Side-chain substitutions in a minibinder against UspA

The target was the universal stress protein UspA from Micrococcaceae. Its binding site comprised a strand near the C-terminus, the neighboring loops and parts of nearby helices.

Target sequence: MAIILAAADSPAGHAARDFAVQEARRRDTDLVVFPVDGSEPDAAAFDYQRVSFERAAARSRDAVGDLVDLTNREDVEAVVVGVRRRSPAGKIFLGSSAQQIILESAVPVISVKPAPGH

Starting sequence of the 65-residue binder: DNEVIIFVGGGVSKEAFMKLPESVREVAKRTRDQIRDELENDPDLSPGMRTFLQVVLAKLEELLA

All structures and binding effects described here were predicted by computation, and none was measured experimentally.

In the starting model, binder residues Glu3 to Phe7 paired through backbone hydrogen bonds with the target strand from Val109 to Lys113. Each candidate carried one binder substitution and was compared with the parent sequence, meaning the best design up to that point.

The first candidate, G10P, replaced a loop glycine that only grazed target Leu103. It was predicted to stabilize the complex and became the parent sequence. Proline packed against Leu103, and its ring may have both supplied nonpolar surface and restrained a flexible loop.

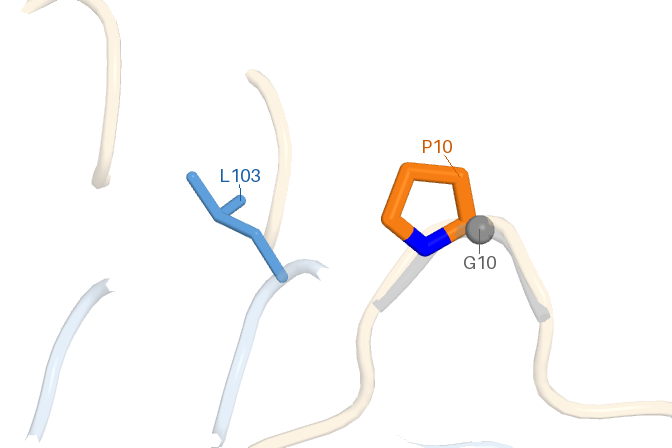
G10P beside target Leu103, with the old residue in gray, the new one in orange and the target in blue. Each close-up shows one of several predicted models, with close polar atoms joined by dashes; the description keeps to bonds found in a majority of the models.

N2D altered an asparagine that contacted target Val112 and hydrogen-bonded to the Ala115 backbone. Predicted binding was essentially unchanged, and the parent sequence stood. The similarly shaped aspartate preserved both interactions and also touched target Pro114.

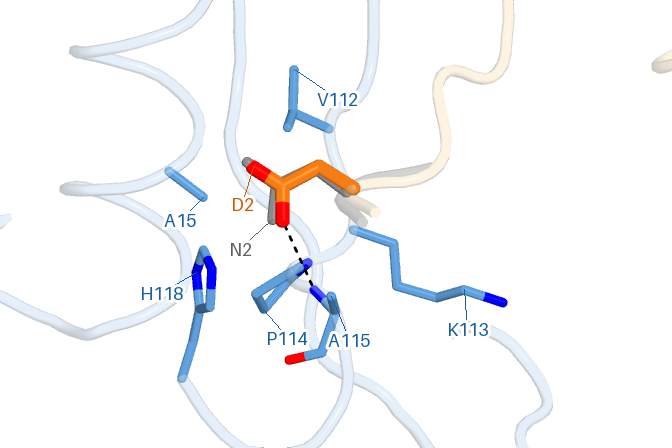
N2D with target Val112, Pro114 and Ala115.

Binder Asp42 formed salt bridges with target Arg86 and Lys91 before the substitution D42Q. The candidate was predicted to bind about as tightly and was set aside. Glutamine lay against Lys91 and hydrogen-bonded to it, perhaps compensating for the lost charge pairing.

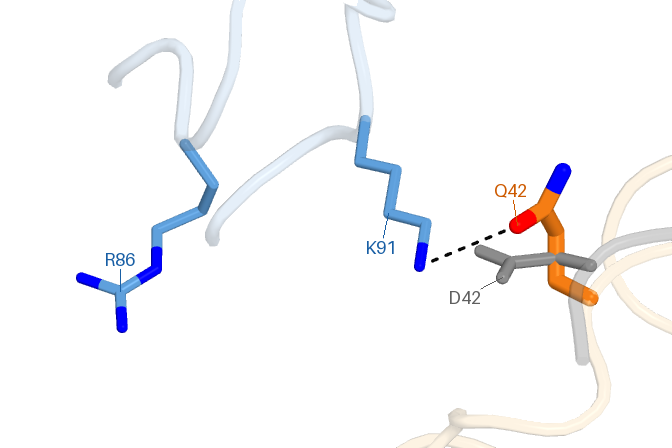
D42Q with target Arg86 and Lys91.

D44E lengthened a loop aspartate in marginal contact with target Arg86 and Lys91. Modelled stability hardly moved, so aspartate stayed. Glutamate found no lasting partner on the target, suggesting that this position contributed little.

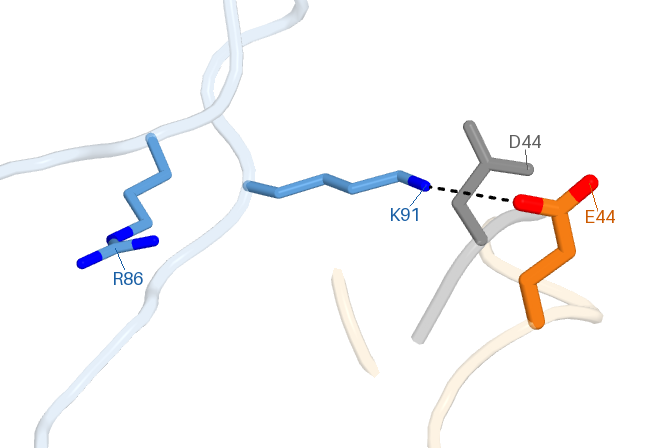
D44E near target Arg86 and Lys91.

Within the binder strand, I6F replaced an isoleucine resting on target Ile110. It was predicted to destabilize the complex severely and was rejected. Phenylalanine reached target Pro108 as well as Ile110, but the backbone hydrogen bond between binder Gly9 and target Ile102 disappeared. The bulky ring may have displaced the adjoining loop.

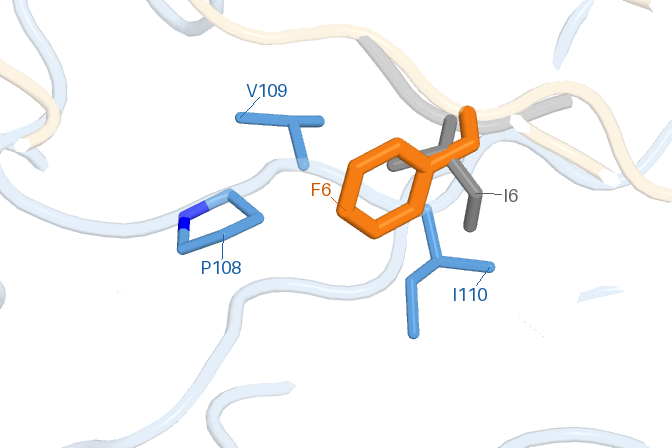
I6F with target Pro108, Val109 and Ile110.

P10M exchanged the proline lying against target Leu103 for methionine. This candidate was predicted to bind far more weakly, and proline was retained. Methionine made a backbone hydrogen bond to Leu103 in place of the packing, consistent with the rigid ring mattering more than nonpolar character alone.

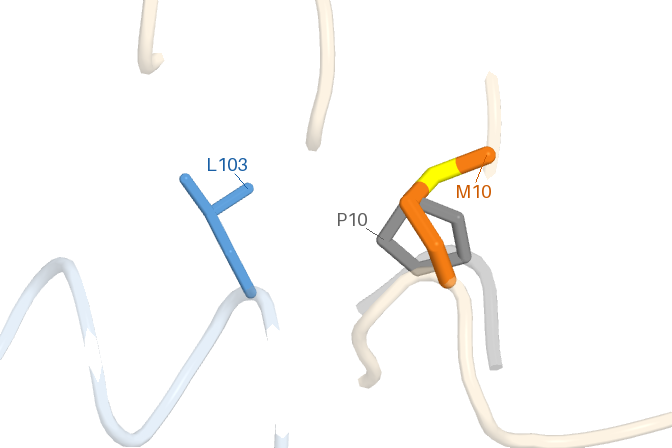
P10M beside target Leu103.

L20V shortened a loop leucine that leaned on target Pro108. The candidate was predicted to bind more weakly and was dropped. Valine scarcely reached Pro108, so lost nonpolar contact, with nothing to replace it, was the likely cause.

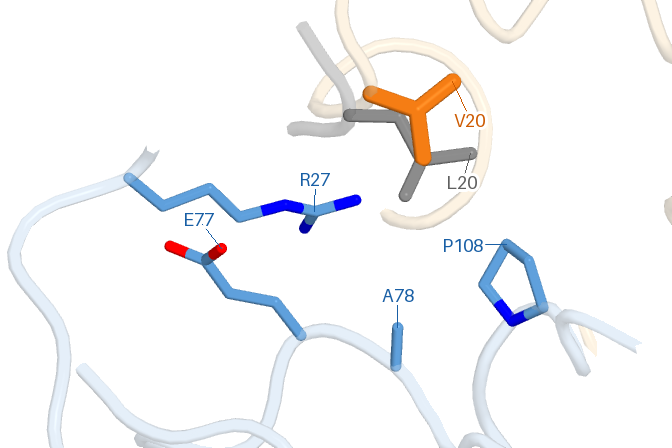
L20V with target Arg27, Glu77 and Pro108.

In a binder helix, V24L replaced a valine that brushed target Glu23 and Arg27. The substitution was predicted to stabilize the complex greatly and joined G10P in the parent sequence. Leucine additionally approached target Phe19 and Ile110. It may have filled that nonpolar space better, although its contacts were all too light to explain so large an effect.

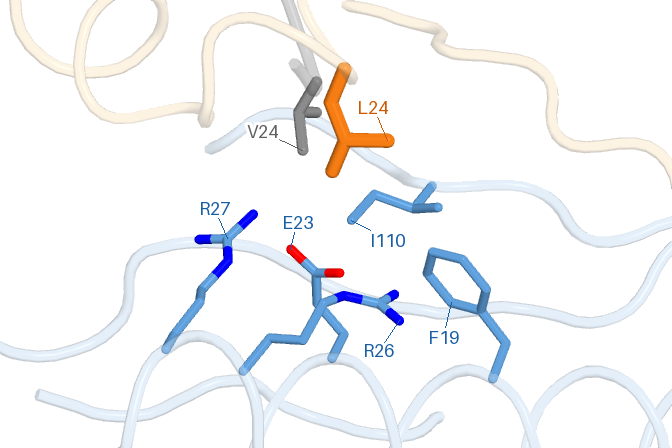
V24L with target Phe19, Glu23, Arg27 and Ile110.

F7I removed a strand aromatic ring seated against target Leu94, Ile102 and Ser111. Weaker binding was predicted, and phenylalanine remained. Isoleucine preserved the backbone pairing with target Val109 but packed only against Ile102, probably being too short to span this patch.

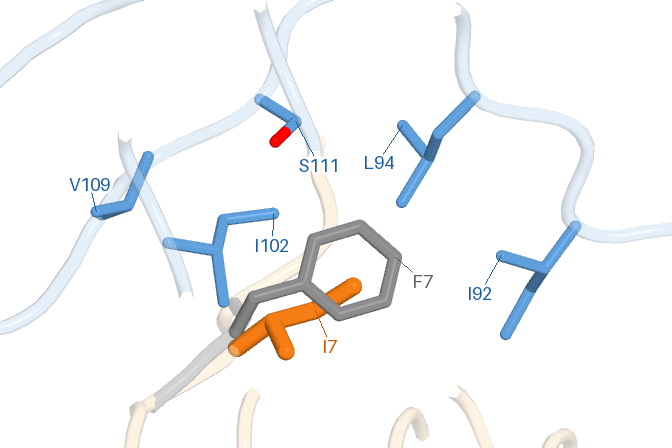
F7I with target Leu94, Ile102, Val109 and Ser111.

V12L enlarged a loop valine in contact with target Val107 and Pro108. It was predicted to destabilize the complex markedly and was discarded. Leucine touched the same residues, but binder Val8 lost its hold on Pro108, which suggested crowding.

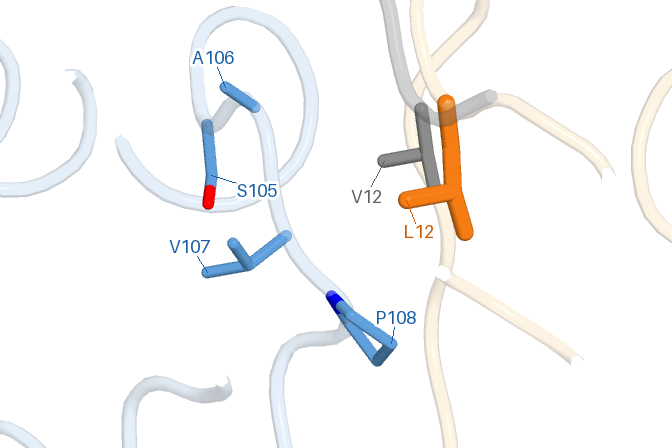
V12L beside target Val107 and Pro108.

L20N put a polar residue in place of the leucine on target Pro108. Predicted binding was comparable, and leucine was kept. Asparagine hydrogen-bonded to target Arg27 and the Glu77 backbone and packed against Glu77. These interactions may have offset the loss of Pro108 contact in a way that valine could not.

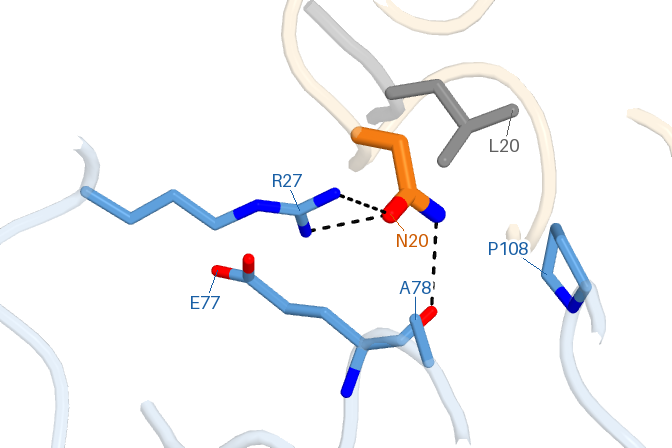
L20N with target Arg27, Glu77 and Pro108.

P47D changed a helix proline that had no persistent target contact. The substitution was neutral for predicted stability and was not adopted. Aspartate likewise stayed clear of the target.

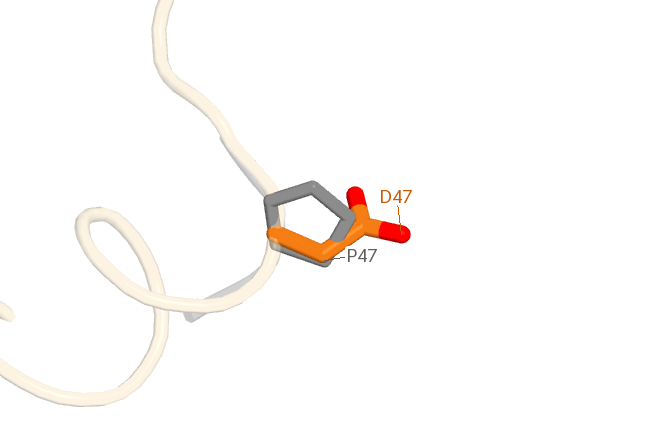
P47D, with no target residue close enough to be drawn.

K19R replaced a loop lysine lightly touching target Met1, Arg27 and Glu77. Computed binding stayed level, leaving the parent sequence in place. Arginine merely skimmed Glu77, apparently offering nothing beyond the charge already present.

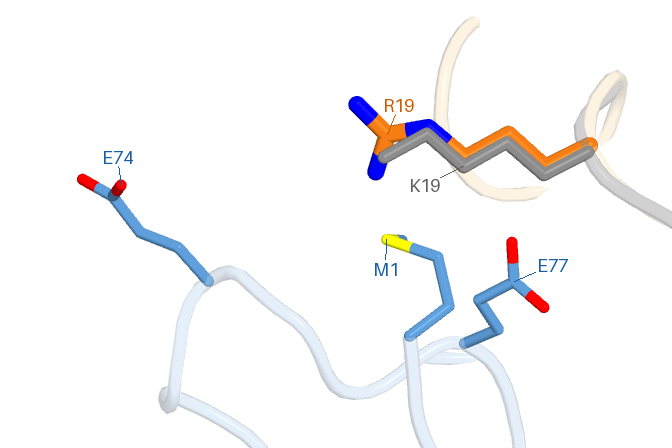
K19R near target Met1, Glu74 and Glu77.

I5N altered a strand isoleucine that contacted target Ile92 and paired with the Ser111 backbone. The candidate was predicted to bind more tightly and became the parent sequence. Asparagine kept only the backbone pairing. Elsewhere, binder Glu38 gained a hydrogen bond to the target Ile92 backbone, binder Met49 met target Phe93 and binder Lys19 met target Glu77, while binder Asp42 ceased packing against target Lys91. Removing isoleucine may have let the target loop around Ile92 settle against the binder helices.

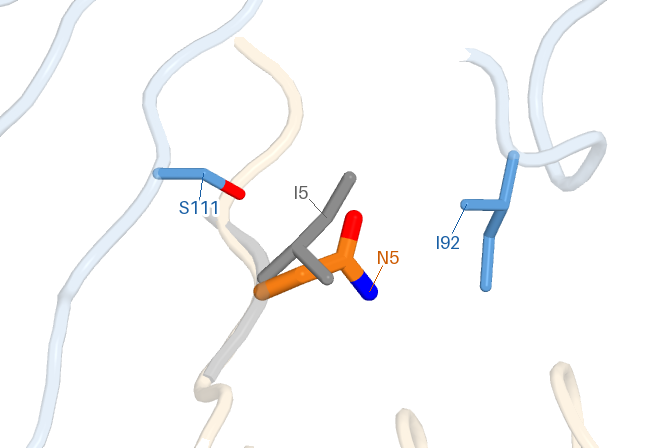
I5N with target Ile92 and Ser111.

F7W enlarged the ring that now lay against target Ile92, Leu94, Ile102 and Ser111. No appreciable change in stability was predicted, so phenylalanine stayed. Tryptophan contacted target Leu94, Ile102 and Val109 and hydrogen-bonded to Ser111. Binder Glu38 and Met49 lost interactions with the target loop, possibly cancelling any benefit.

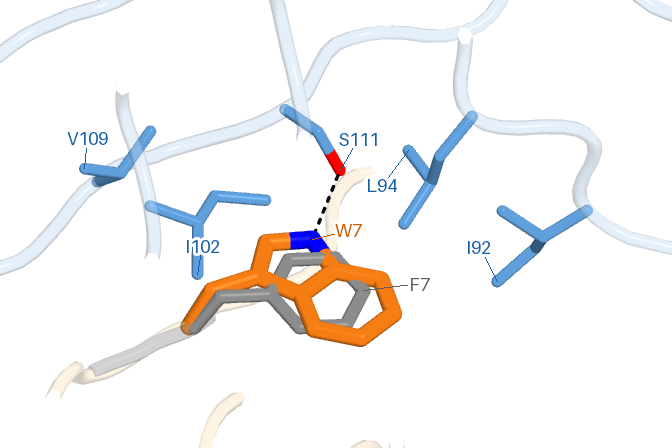
F7W with target Ile92, Leu94, Ile102, Val109 and Ser111.

S23V replaced a helix serine that lacked a regular target partner. The candidate was predicted to bind much as before and was not carried forward. Valine also made no sustained contact with the target.

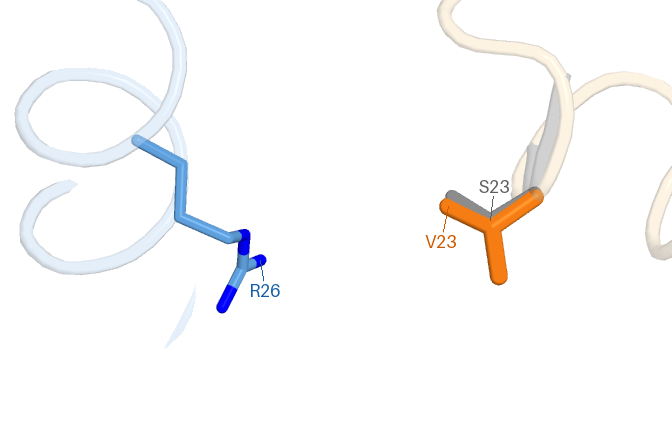
S23V near target Arg26.

N2E changed the asparagine that rested on target Val112 and Pro114 and bonded to the Ala115 backbone. Predicted stability was similar, and asparagine was retained. Glutamate only grazed target Val112 and Lys113, while binder Glu3 switched its salt bridge from target Lys113 to Arg85. This end of the binder appeared adaptable.

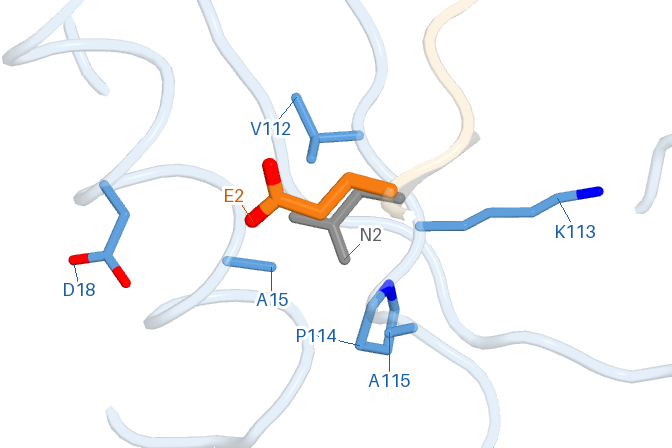
N2E with target Val112, Lys113, Pro114 and Ala115.

G11W added a large side chain where glycine had faintly contacted target Ser105 and Ala106. It left predicted binding about the same and was not kept. Tryptophan lay against target Glu104, a charged residue that probably offered little nonpolar burial.

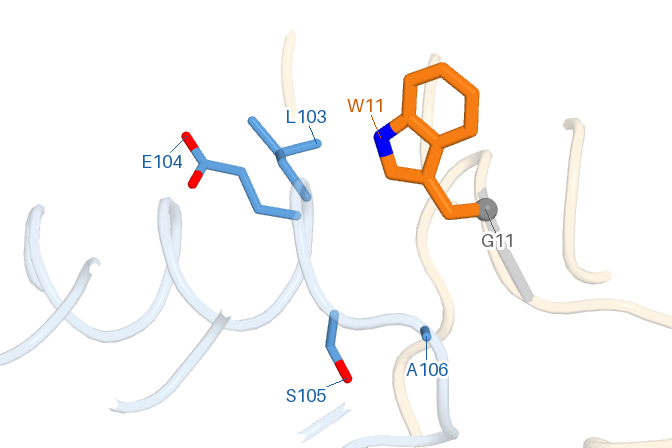
G11W with target Glu104, Ser105 and Ala106.

The best design overall combined G10P, V24L and I5N. It was predicted to bind far more tightly than the starting design, and its interface was modelled with confidence.

Final sequence: DNEVNIFVGPGVSKEAFMKLPESLREVAKRTRDQIRDELENDPDLSPGMRTFLQVVLAKLEELLA

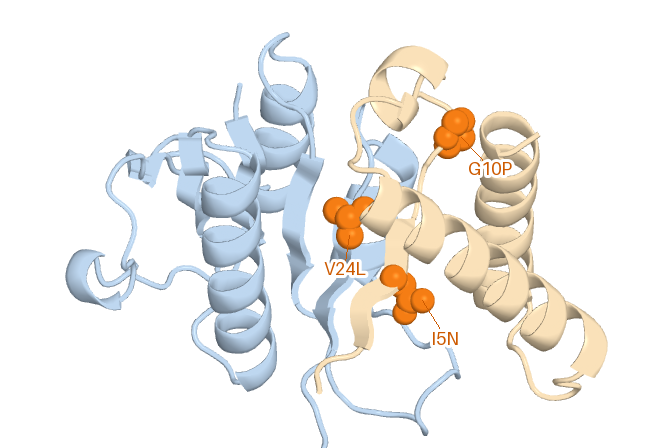
The final complex, with the target in pale blue, the binder in pale orange and the side chains that differ from the start as orange spheres.

Taken together, the predictions favored a binder strand paired with target Val109 to Lys113 and flanked by closely fitted nonpolar side chains. On the binder, they favored isoleucine at position 6 against target Ile110, an aromatic ring at 7 against target Leu94 and Ile102, proline at 10 against target Leu103, and a compact valine at 12 against target Val107 and Pro108. Leucine was preferred to valine at 24, and asparagine to isoleucine at 5. Position 20 accepted either leucine reaching target Pro108 or asparagine bonding to target Arg27 and Glu77. Binder Glu38, Met49 and Phe52 also lined the interface but were not varied.

The predictions disfavored extra bulk at binder positions 6 and 12, shorter branched side chains at 7 and 20, and methionine in place of proline at 10. They gave little reason to pursue the substitutions tried at 2, 11, 19, 23, 42, 44 and 47.